# Mutating a minibinder against an archaeal CRISPR-associated protein

The target is a CRISPR-associated protein from Archaea, possibly a single domain of it.

Target sequence: MASKVYFTVTGISKWAVINGLWAAIRHKDFLPDKVVIIVTSGHENDAGEIMGWMDTLLKSRGKEAEISKVNLQEDNFAAVGKKISRLIEEEKSSGNEVALDITPGRKAIVSSAILAAREKEADHVFYLYIENLRNAARPYPMIPFHLQHFVDLQKEVWS

Starting minibinder: DEEEEDEERYRRKVEALLEDLAFFQRRNGGDDRKVLKKFKVKRDDTDDPEEIRKLAMILFRLLADYEDDFYEREEDDQ

This is the structural model for those sequences.
């Protein structure tokens, strides 16, 4: 039986990271069996808290998930893209359904992740766009639904 | 002193969550005050980072549990 695997990237806002997963559940009913958080330099301290929040959210929806992190110590964006490509390929080769969330993360990292996800044919590439920047740092339920624009680039744009 | 800065940032995040939850209660007439009272955590009285983390997790769980209430009412407003 195929597992659902959700990749995300740390960035400046911890809420952007958790809200991306939250939106995937609400807009697409995507309840992952496995979460992989790609932790970039300068965000190592946030990862533990984000993992706890994700575990709590998924358990509130009846889901026991494996939540792990992968540290990337290099600031070389090409190396980040290659690592993400390898991780996606490994999960796809195992027969798993793979989603990459690009809601969080700096532009250069997100660009590399998008290219990797498209090249390795991730099943989903999720993006949560929130109108009004002040809302982007709020807990997900406090963000009015009509201001949320959730897109699966792989299914809705590239295909 | 980096640990002190991290604790202060965490405390501010807990306080922001409390303010947002209180706003939800006022807007919708909800009773989330029962949960806040249950834990009896005063903003000015606790310096214990573990109790702040416990409160933040409880508040996060409440937000996850009440999510449908936020969005059910918003859809009605449209």
């Amino acid at each position: 039986m195929a597992s659902k695997v959700y990749f995300t990237v740390t960035g400046i806002s911890k809420w952007a990271v958790i809200n991306g997963l939250w939106a995937a559940i609400r807009h697409k009913d995507f309840l992952p069996d496995k979460v992989v958080i790609i932790v970039t330099s300068g965000h190592e301290n946030d990862a533990g808290e984000i993992m706890g929040w994700m575990d709590t959210l998924l358990k509130s929806r009846g889901k026991e998930a494996e939540i792990s992190k992968v540290n990337l110590q290099e600031d070389n964006f090409a190396a980040v893209g290659k690592k993400i490509s390898r991780l996606i390929e490994e999960e796809k080769s195992s027969g798993n359904e793979v989603a990459l969330d690009i809601t969080p993360g700096r532009k250069a990292i997100v660009s590399s992740a998008i290219l990797a996800a498209r090249e390795k044919e991730a099943d989903h590439v999720f993006y949560l766009y929130i109108e009004n920047l002040r809302n982007a740092a709020r807990p997900y339920p406090m963000i009015p639904f009509h201001l949320q624009h959730f897109v699966d680039l792989q299914k809705e744009v590239w295909s | 002193d980096e640990e002190e800065e991290d604790e202060e940032r965490y405390r501010r995040k807990v306080e922001a969550l409390l303010e947002d939850l209180a706003f939800f209660q006022r807007r919708n007439g909800g009773d989330d005050r029962k949960v806040l009272k249950k834990f009896k955590v005063k903003r000015d009285d606790t310096d214990d980072p573990e109790e702040i983390r416990k409160l933040a997790m409880i508040l996060f769980r409440l937000l996850a549990d009440y999510e449908d209430d936020f969005y059910e009412r918003e859809e009605d407003d449209q």

Every structure here is modelled, and every binding outcome is a prediction rather than a measurement.

## K13R+A64E

Problem: Is K13R+A64E likely to improve, impair or maintain the starting design's binding?

Solution: It likely impairs it. Binder Lys13 only grazes target Lys14, while binder Ala64 rests on target Trp22 and hydrogen-bonds to the backbone of target Arg61. The mutant cannot be placed reliably, but a charged glutamate may fit poorly beside the tryptophan ring. The starting design remains the current lead.

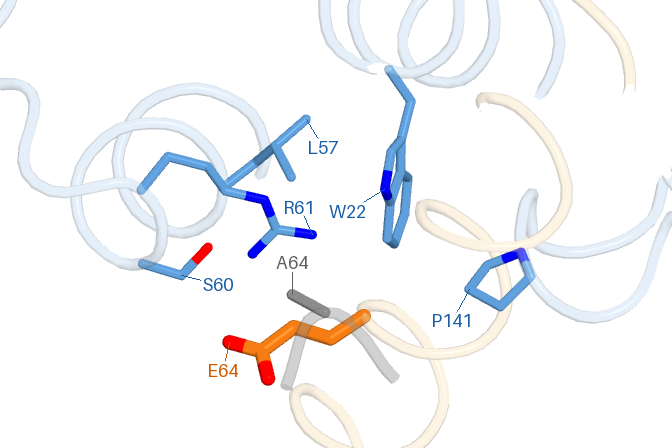
A64E overlaid on the earlier pose near target Trp22, Leu57 and Arg61, with the old side chain gray, the new one orange and target residues blue. Dashes in these pictures mark polar contacts in a single prediction; the discussion ignores those that don't recur across predictions.

## R61F+L63I

Problem: What affinity change is expected for R61F+L63I?

Solution: A predicted decrease. In the current lead, binder Arg61 lies against target Thr56, and binder Leu63 against target Pro139 and Pro141. The mutant's pose is uncertain. Isoleucine branches close to the backbone and may meet the prolines less well, though the phenylalanine could equally be responsible.

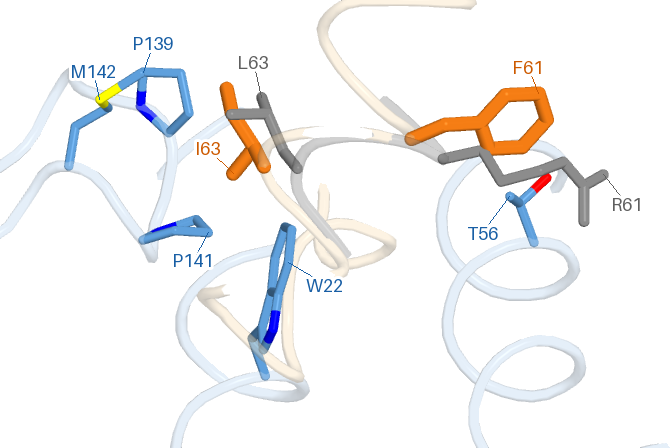
R61F+L63I overlaid on the earlier pose near target Thr56, Pro139 and Pro141.

## K13Q+D20W

Problem: Before K13Q+D20W goes on the order sheet, is it expected to hurt binding?

Solution: Yes, predicted binding suffers. Binder Lys13 has little contact to lose, but binder Asp20 forms a salt bridge with target Arg138 and touches target Met142. No dependable pose emerges. Tryptophan cannot supply that charge pairing, which plausibly contributes.

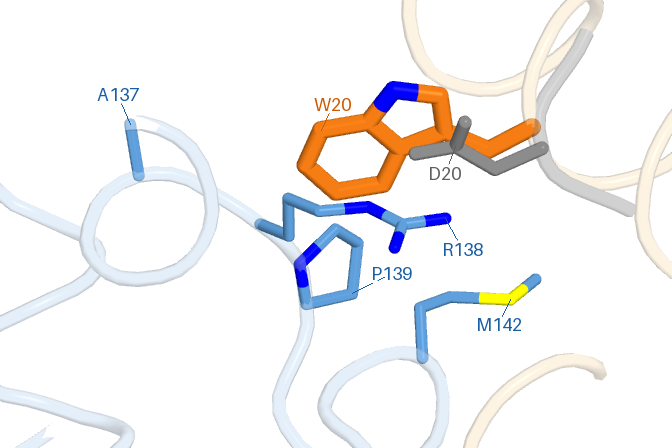
D20W overlaid on the earlier pose near target Arg138, Pro139 and Met142.

## A64K+Y71H

Problem: Does A64K+Y71H rate as positive, negative or null for affinity?

Solution: Negative, most likely. Binder Tyr71 contacts target Arg26, Tyr140, Pro141 and Phe145, and hydrogen-bonds to target Gln148 and the backbone of Tyr140 and Ile143. The mutant's placement is unresolved. Histidine may be too short to maintain this network, and lysine again brings charge toward target Trp22.

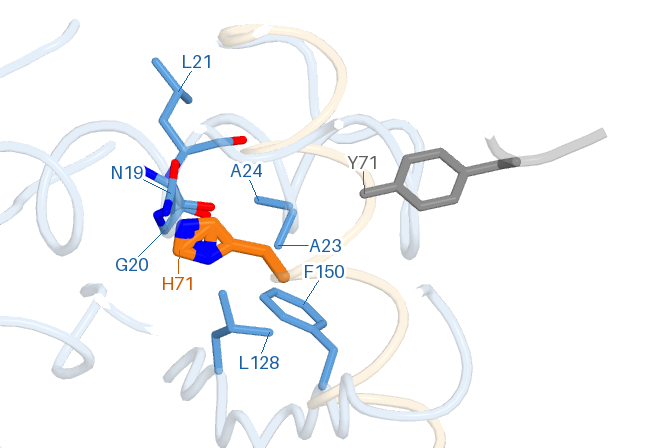
Y71H overlaid on the earlier pose, with target residues including Asn19, Ala23 and Phe150.

## R12E+L21V

Problem: What is the predicted effect of R12E+L21V on complex formation?

Solution: Complex formation is predicted to be favoured. Binder position 12 has no lasting target contact with either side chain, and valine at 21 gives up leucine's faint touch on target Met142. The contacts do not explain the gain. Both mutations carry forward into the current lead.

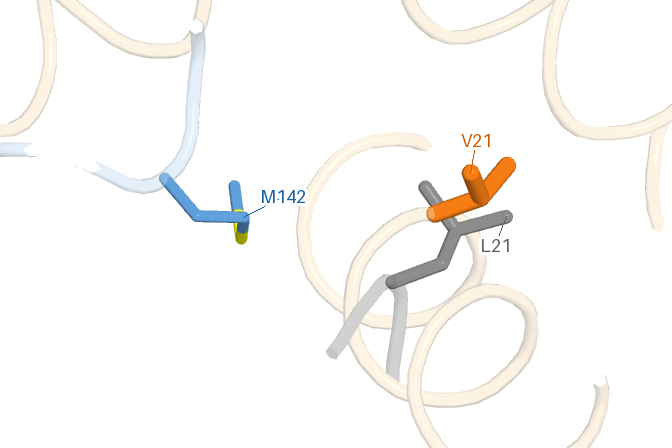
L21V beside target Met142.

## E19N+R53L

Problem: Is E19N+R53L likely to improve, impair or maintain binding?

Solution: It likely impairs it severely. Neither binder Glu19 nor Arg53 holds a steady target contact, yet the mutant has no reliable pose. Contacts offer no explanation, though asparagine's weak preference for helices could unsettle the binder's first helix.

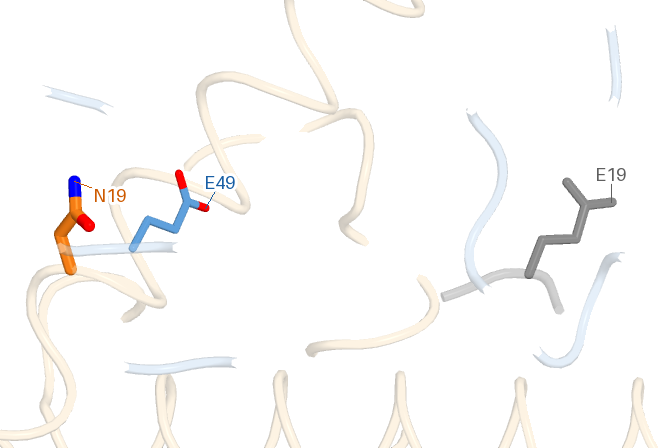
E19N overlaid on the earlier pose, with target Glu49.

## F23L+A64V

Problem: What affinity change is expected for F23L+A64V?

Solution: A predicted increase. Binder position 23 makes no steady contact before or after. Binder Val64 lacks alanine's backbone hydrogen bond but keeps target Trp22 and also reaches target Leu57, suggesting that a slightly larger nonpolar group fills this space better.

Elsewhere, binder Arg53 gains target Glu49 and binder Leu63 gains target Trp15, while binder Arg61 loosens from target Thr56 and binder Glu67 loses target Arg26. Neither mutation can take sole credit, and both join the current lead.

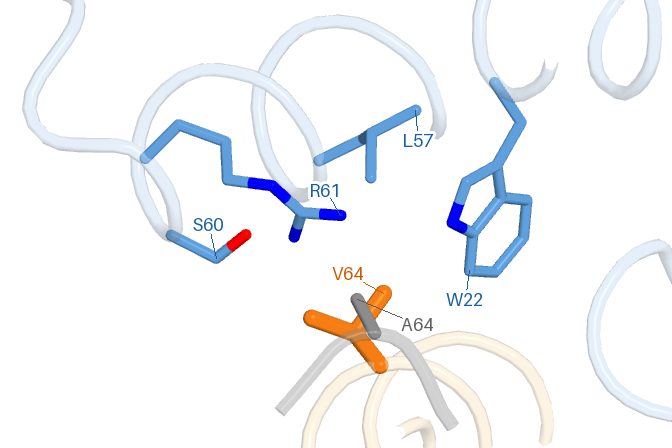
A64V among target Trp22, Leu57, Ser60 and Arg61.

## E5N+F60W

Problem: Before E5N+F60W is ordered, is it expected to hurt binding?

Solution: Yes, predicted binding suffers badly. Binder Glu5 has no regular target partner, but binder Phe60 nestles among target Trp15, Ile18, Trp22, Trp53, Thr56 and Leu57. The mutant cannot be positioned with confidence, perhaps because tryptophan's double ring overfills this largely hydrophobic pocket.

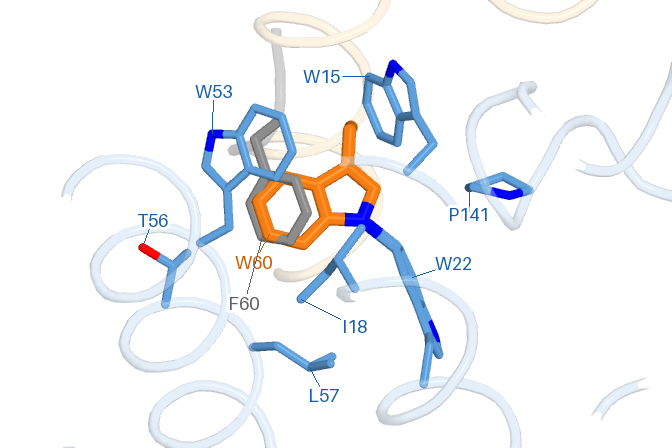
F60W among target Trp15, Ile18, Trp22, Trp53 and Leu57.

## V64W+F70V

Problem: Does V64W+F70V rate as positive, negative or null for affinity?

Solution: Strongly negative, most likely. Binder Val64 fits against target Trp22 and Leu57, and binder Phe70 covers target Pro141 and Met142. The mutant's pose is unreliable. Tryptophan may crowd the first site while valine leaves the second underfilled.

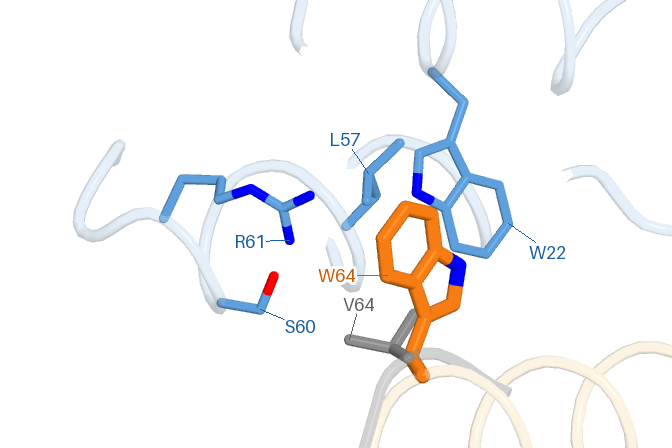
V64W overlaid on the earlier pose near target Trp22 and Leu57.

## R61K+D68L

Problem: What is the predicted effect of R61K+D68L on complex formation?

Solution: Complex formation is predicted to be strongly favoured. Binder Lys61 settles against target Thr56, which the arginine only brushed. Binder Asp68 had no steady contact in the preceding lead, whereas leucine lightly touches target Arg26, Ser60 and Arg61.

The pose also shifts. Binder Asp20 regains its salt bridge with target Arg138 and meets target Pro139 and Met142. Binder Tyr10, Leu17 and Arg53 lose contact with target Lys14, Pro139 and Glu49, respectively. The benefit may come from this reseating more than from either side chain's own contacts. This mutant becomes the current lead.

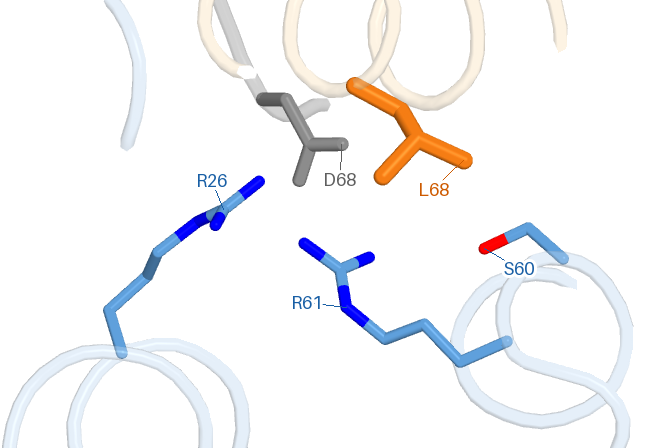
D68L near target Arg26, Ser60 and Arg61, with the old binder overlaid on the new pose.

## G30K+D32A

Problem: Is G30K+D32A likely to improve, impair or maintain binding?

Solution: It likely impairs it severely. Neither binder position steadily touches the target, before or after. Binder Arg27 is no longer close to the like-charged target Arg138, which would ordinarily help, so contacts do not account for the result. Loop residue Gly30 and Asp32 in the second helix may instead support the binder's turn.

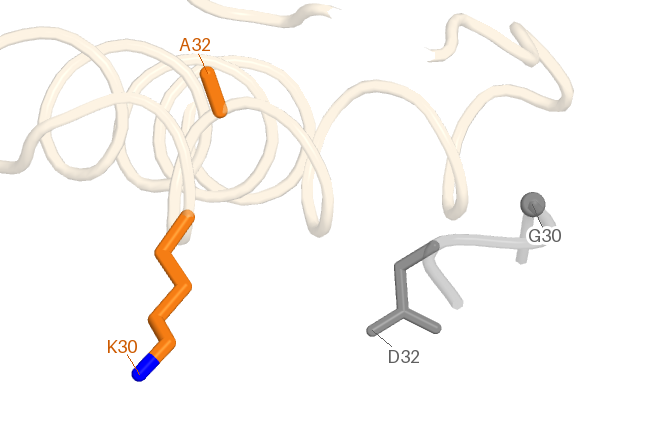
G30K+D32A with the old binder overlaid on the new pose and no target residue close enough to draw.

## E67N+F70R

Problem: What affinity change is expected for E67N+F70R?

Solution: A large predicted decrease. In the current lead, binder Glu67 forms salt bridges with target Arg26 and Arg61 and lies against target Trp22 and Pro141, while binder Phe70 no longer holds a steady contact. The mutant's placement is doubtful. Removing an acid and adding a base probably suits this arginine-bearing surface poorly.

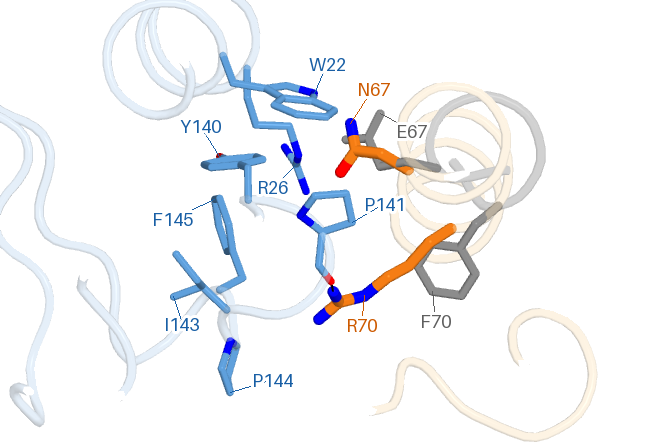
E67N+F70R near target Trp22, Arg26, Pro141 and Phe145.

## L63F+E67Q

Problem: Before L63F+E67Q goes on the order sheet, is it expected to hurt binding?

Solution: Yes, predicted binding falls sharply, and no trustworthy pose emerges. Glutamine keeps binder Glu67's length but lacks the charge that pairs with target Arg26 and Arg61. Phenylalanine may also fit target Pro139 and Pro141 less well than binder Leu63 does.

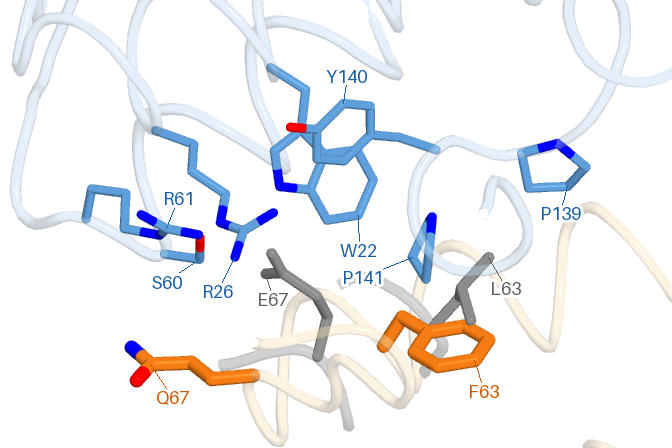
L63F+E67Q near target Trp22, Arg26, Arg61, Pro139 and Pro141.

## A22E+R43M

Problem: Does A22E+R43M rate as positive, negative or null for affinity?

Solution: Null, most likely. These positions, in the binder's first and second helices, make no sustained target contact with old or new side chains, which fits the neutral prediction. The current lead is unchanged.

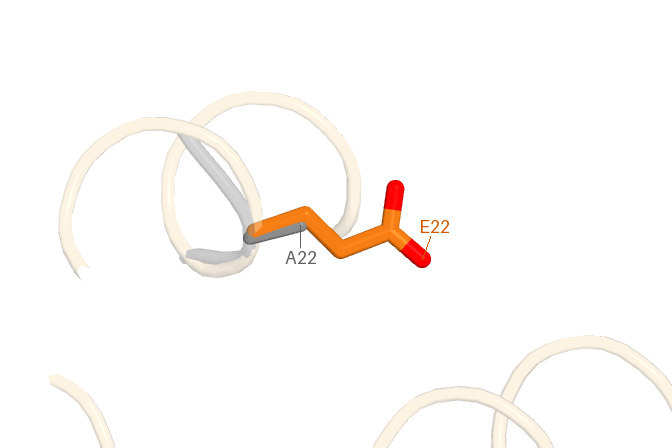
A22E, with no target residue close enough to draw.

## D20T+E67N

Problem: What is the predicted effect of D20T+E67N on complex formation?

Solution: Complex formation is predicted to be strongly disfavoured. Binder Asp20 pairs with target Arg138, and binder Glu67 with target Arg26 and Arg61. The mutant has no dependable pose, plausibly because both charged anchors become neutral at once.

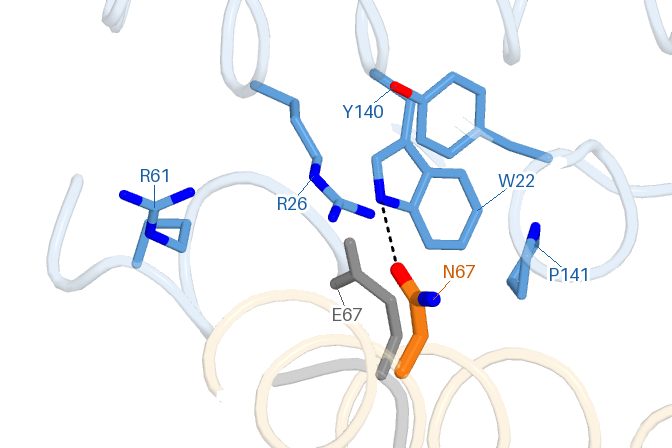
E67N near target Trp22, Arg26 and Arg61.

## E67Q+L68V

Problem: Is E67Q+L68V likely to improve, impair or maintain binding?

Solution: It likely impairs it severely, leaving the pose uncertain. Binder Leu68 only skims target Arg26, Ser60 and Arg61, so the lost charge of binder Glu67 is the more obvious suspect. Every mutant with an amide at 67 has fared badly, although each carries a second mutation.

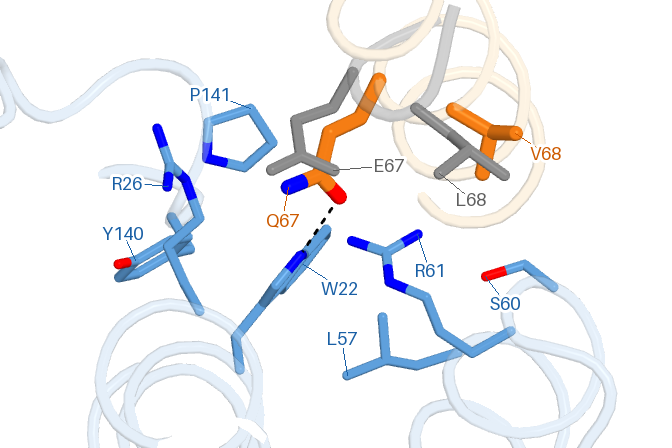
E67Q+L68V near target Trp22, Arg26, Ser60 and Arg61.

## R27I+L63Q

Problem: What affinity change is expected for R27I+L63Q?

Solution: A large predicted decrease, with no reliable placement. Replacing binder Arg27 removes a positive charge near target Arg138, which might seem helpful. However, polar glutamine is probably a poor substitute for binder Leu63 against the nonpolar rings of target Pro139 and Pro141.

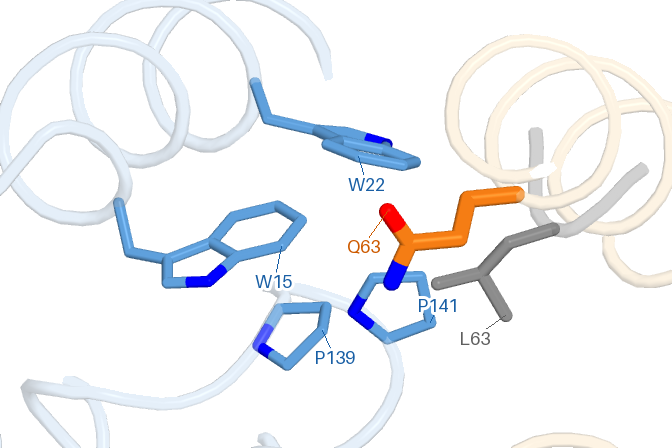
L63Q overlaid on the earlier pose near target Trp15, Trp22, Pro139 and Pro141.

## M57G+E67D

Problem: Before M57G+E67D is ordered, is it expected to hurt binding?

Solution: Yes, predicted binding suffers greatly. Binder Asp67 retains both salt bridges and the contacts with target Trp22 and Pro141, even adding a hydrogen bond to Trp22. Binder Met57 covered target Gly52 and Trp53, whereas glycine scarcely reaches Trp53.

Binder Phe60 gains target Leu57, but binder Asp20 loses target Pro139, binder Leu23 loses target Met142, and binder Arg27 is no longer near target Arg138. Glycine, which removes packing and tends to weaken helices, is the likelier cause, though it is not tested alone.

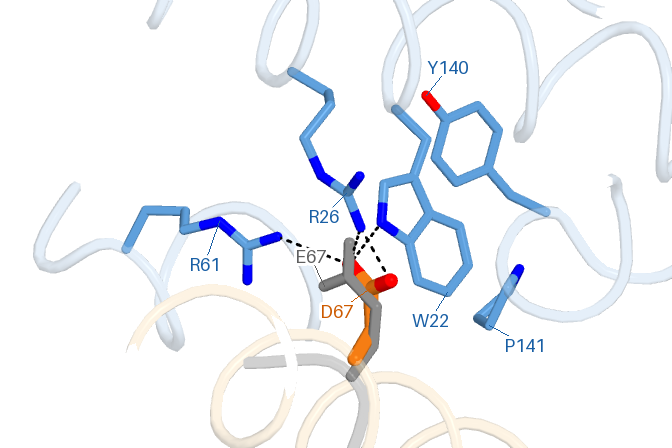
E67D near target Trp22, Arg26, Arg61 and Pro141.

## The final design

The best design overall is the mutant obtained with R61K+D68L, carrying R12E+L21V+F23L+R61K+A64V+D68L in total. Its interface is confidently modelled, and it is predicted to bind far better than the starting design.

Final sequence: DEEEEDEERYREKVEALLEDVALFQRRNGGDDRKVLKKFKVKRDDTDDPEEIRKLAMILFKLLVDYELDFYEREEDDQ

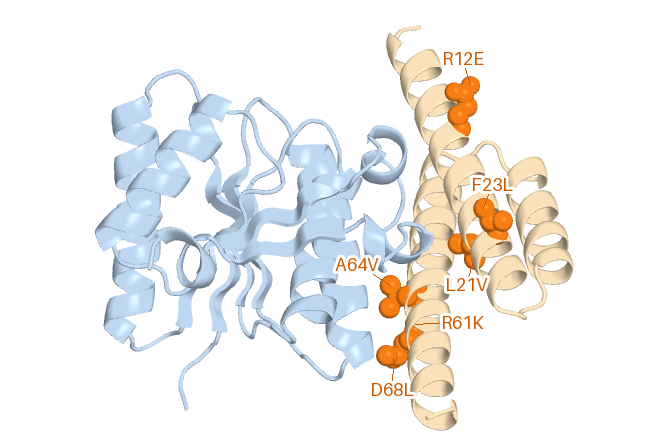
The final complex, with the target pale blue, the binder pale orange and side chains that differ from the start as orange spheres.

## What this target wants from a binder

The predictions favor a hydrophobic core supplied by the binder's third helix. Phe60 fills the pocket lined by target Trp15, Ile18, Trp22, Trp53 and Thr56. Around it, binder Met57 covers target Gly52 and Trp53, binder Leu63 meets target Pro139 and Pro141, and a small nonpolar Val64 fits against target Trp22 and Leu57. Lys61 and Leu68 are favored as a pair.

They also favor acids facing the target's arginines: binder Asp20 for Arg138, and binder Glu67 for Arg26 and Arg61. Binder Tyr71 adds packing on target Arg26. From the first helix, Tyr10 hydrogen-bonds to target Glu49, Leu17 rests on target Trp15, and Leu23 and Phe24 cover target Met142.

Because the mutations come in pairs, the cautions are inferences. The predictions argue against neutralizing binder positions 20 or 67, enlarging Phe60, replacing Leu63, stripping away Met57's side chain, or putting charge or great bulk at 64. They also favor leaving the turn around Gly30 and Asp32 intact, since even mutations that do not touch the target can sharply lower predicted binding.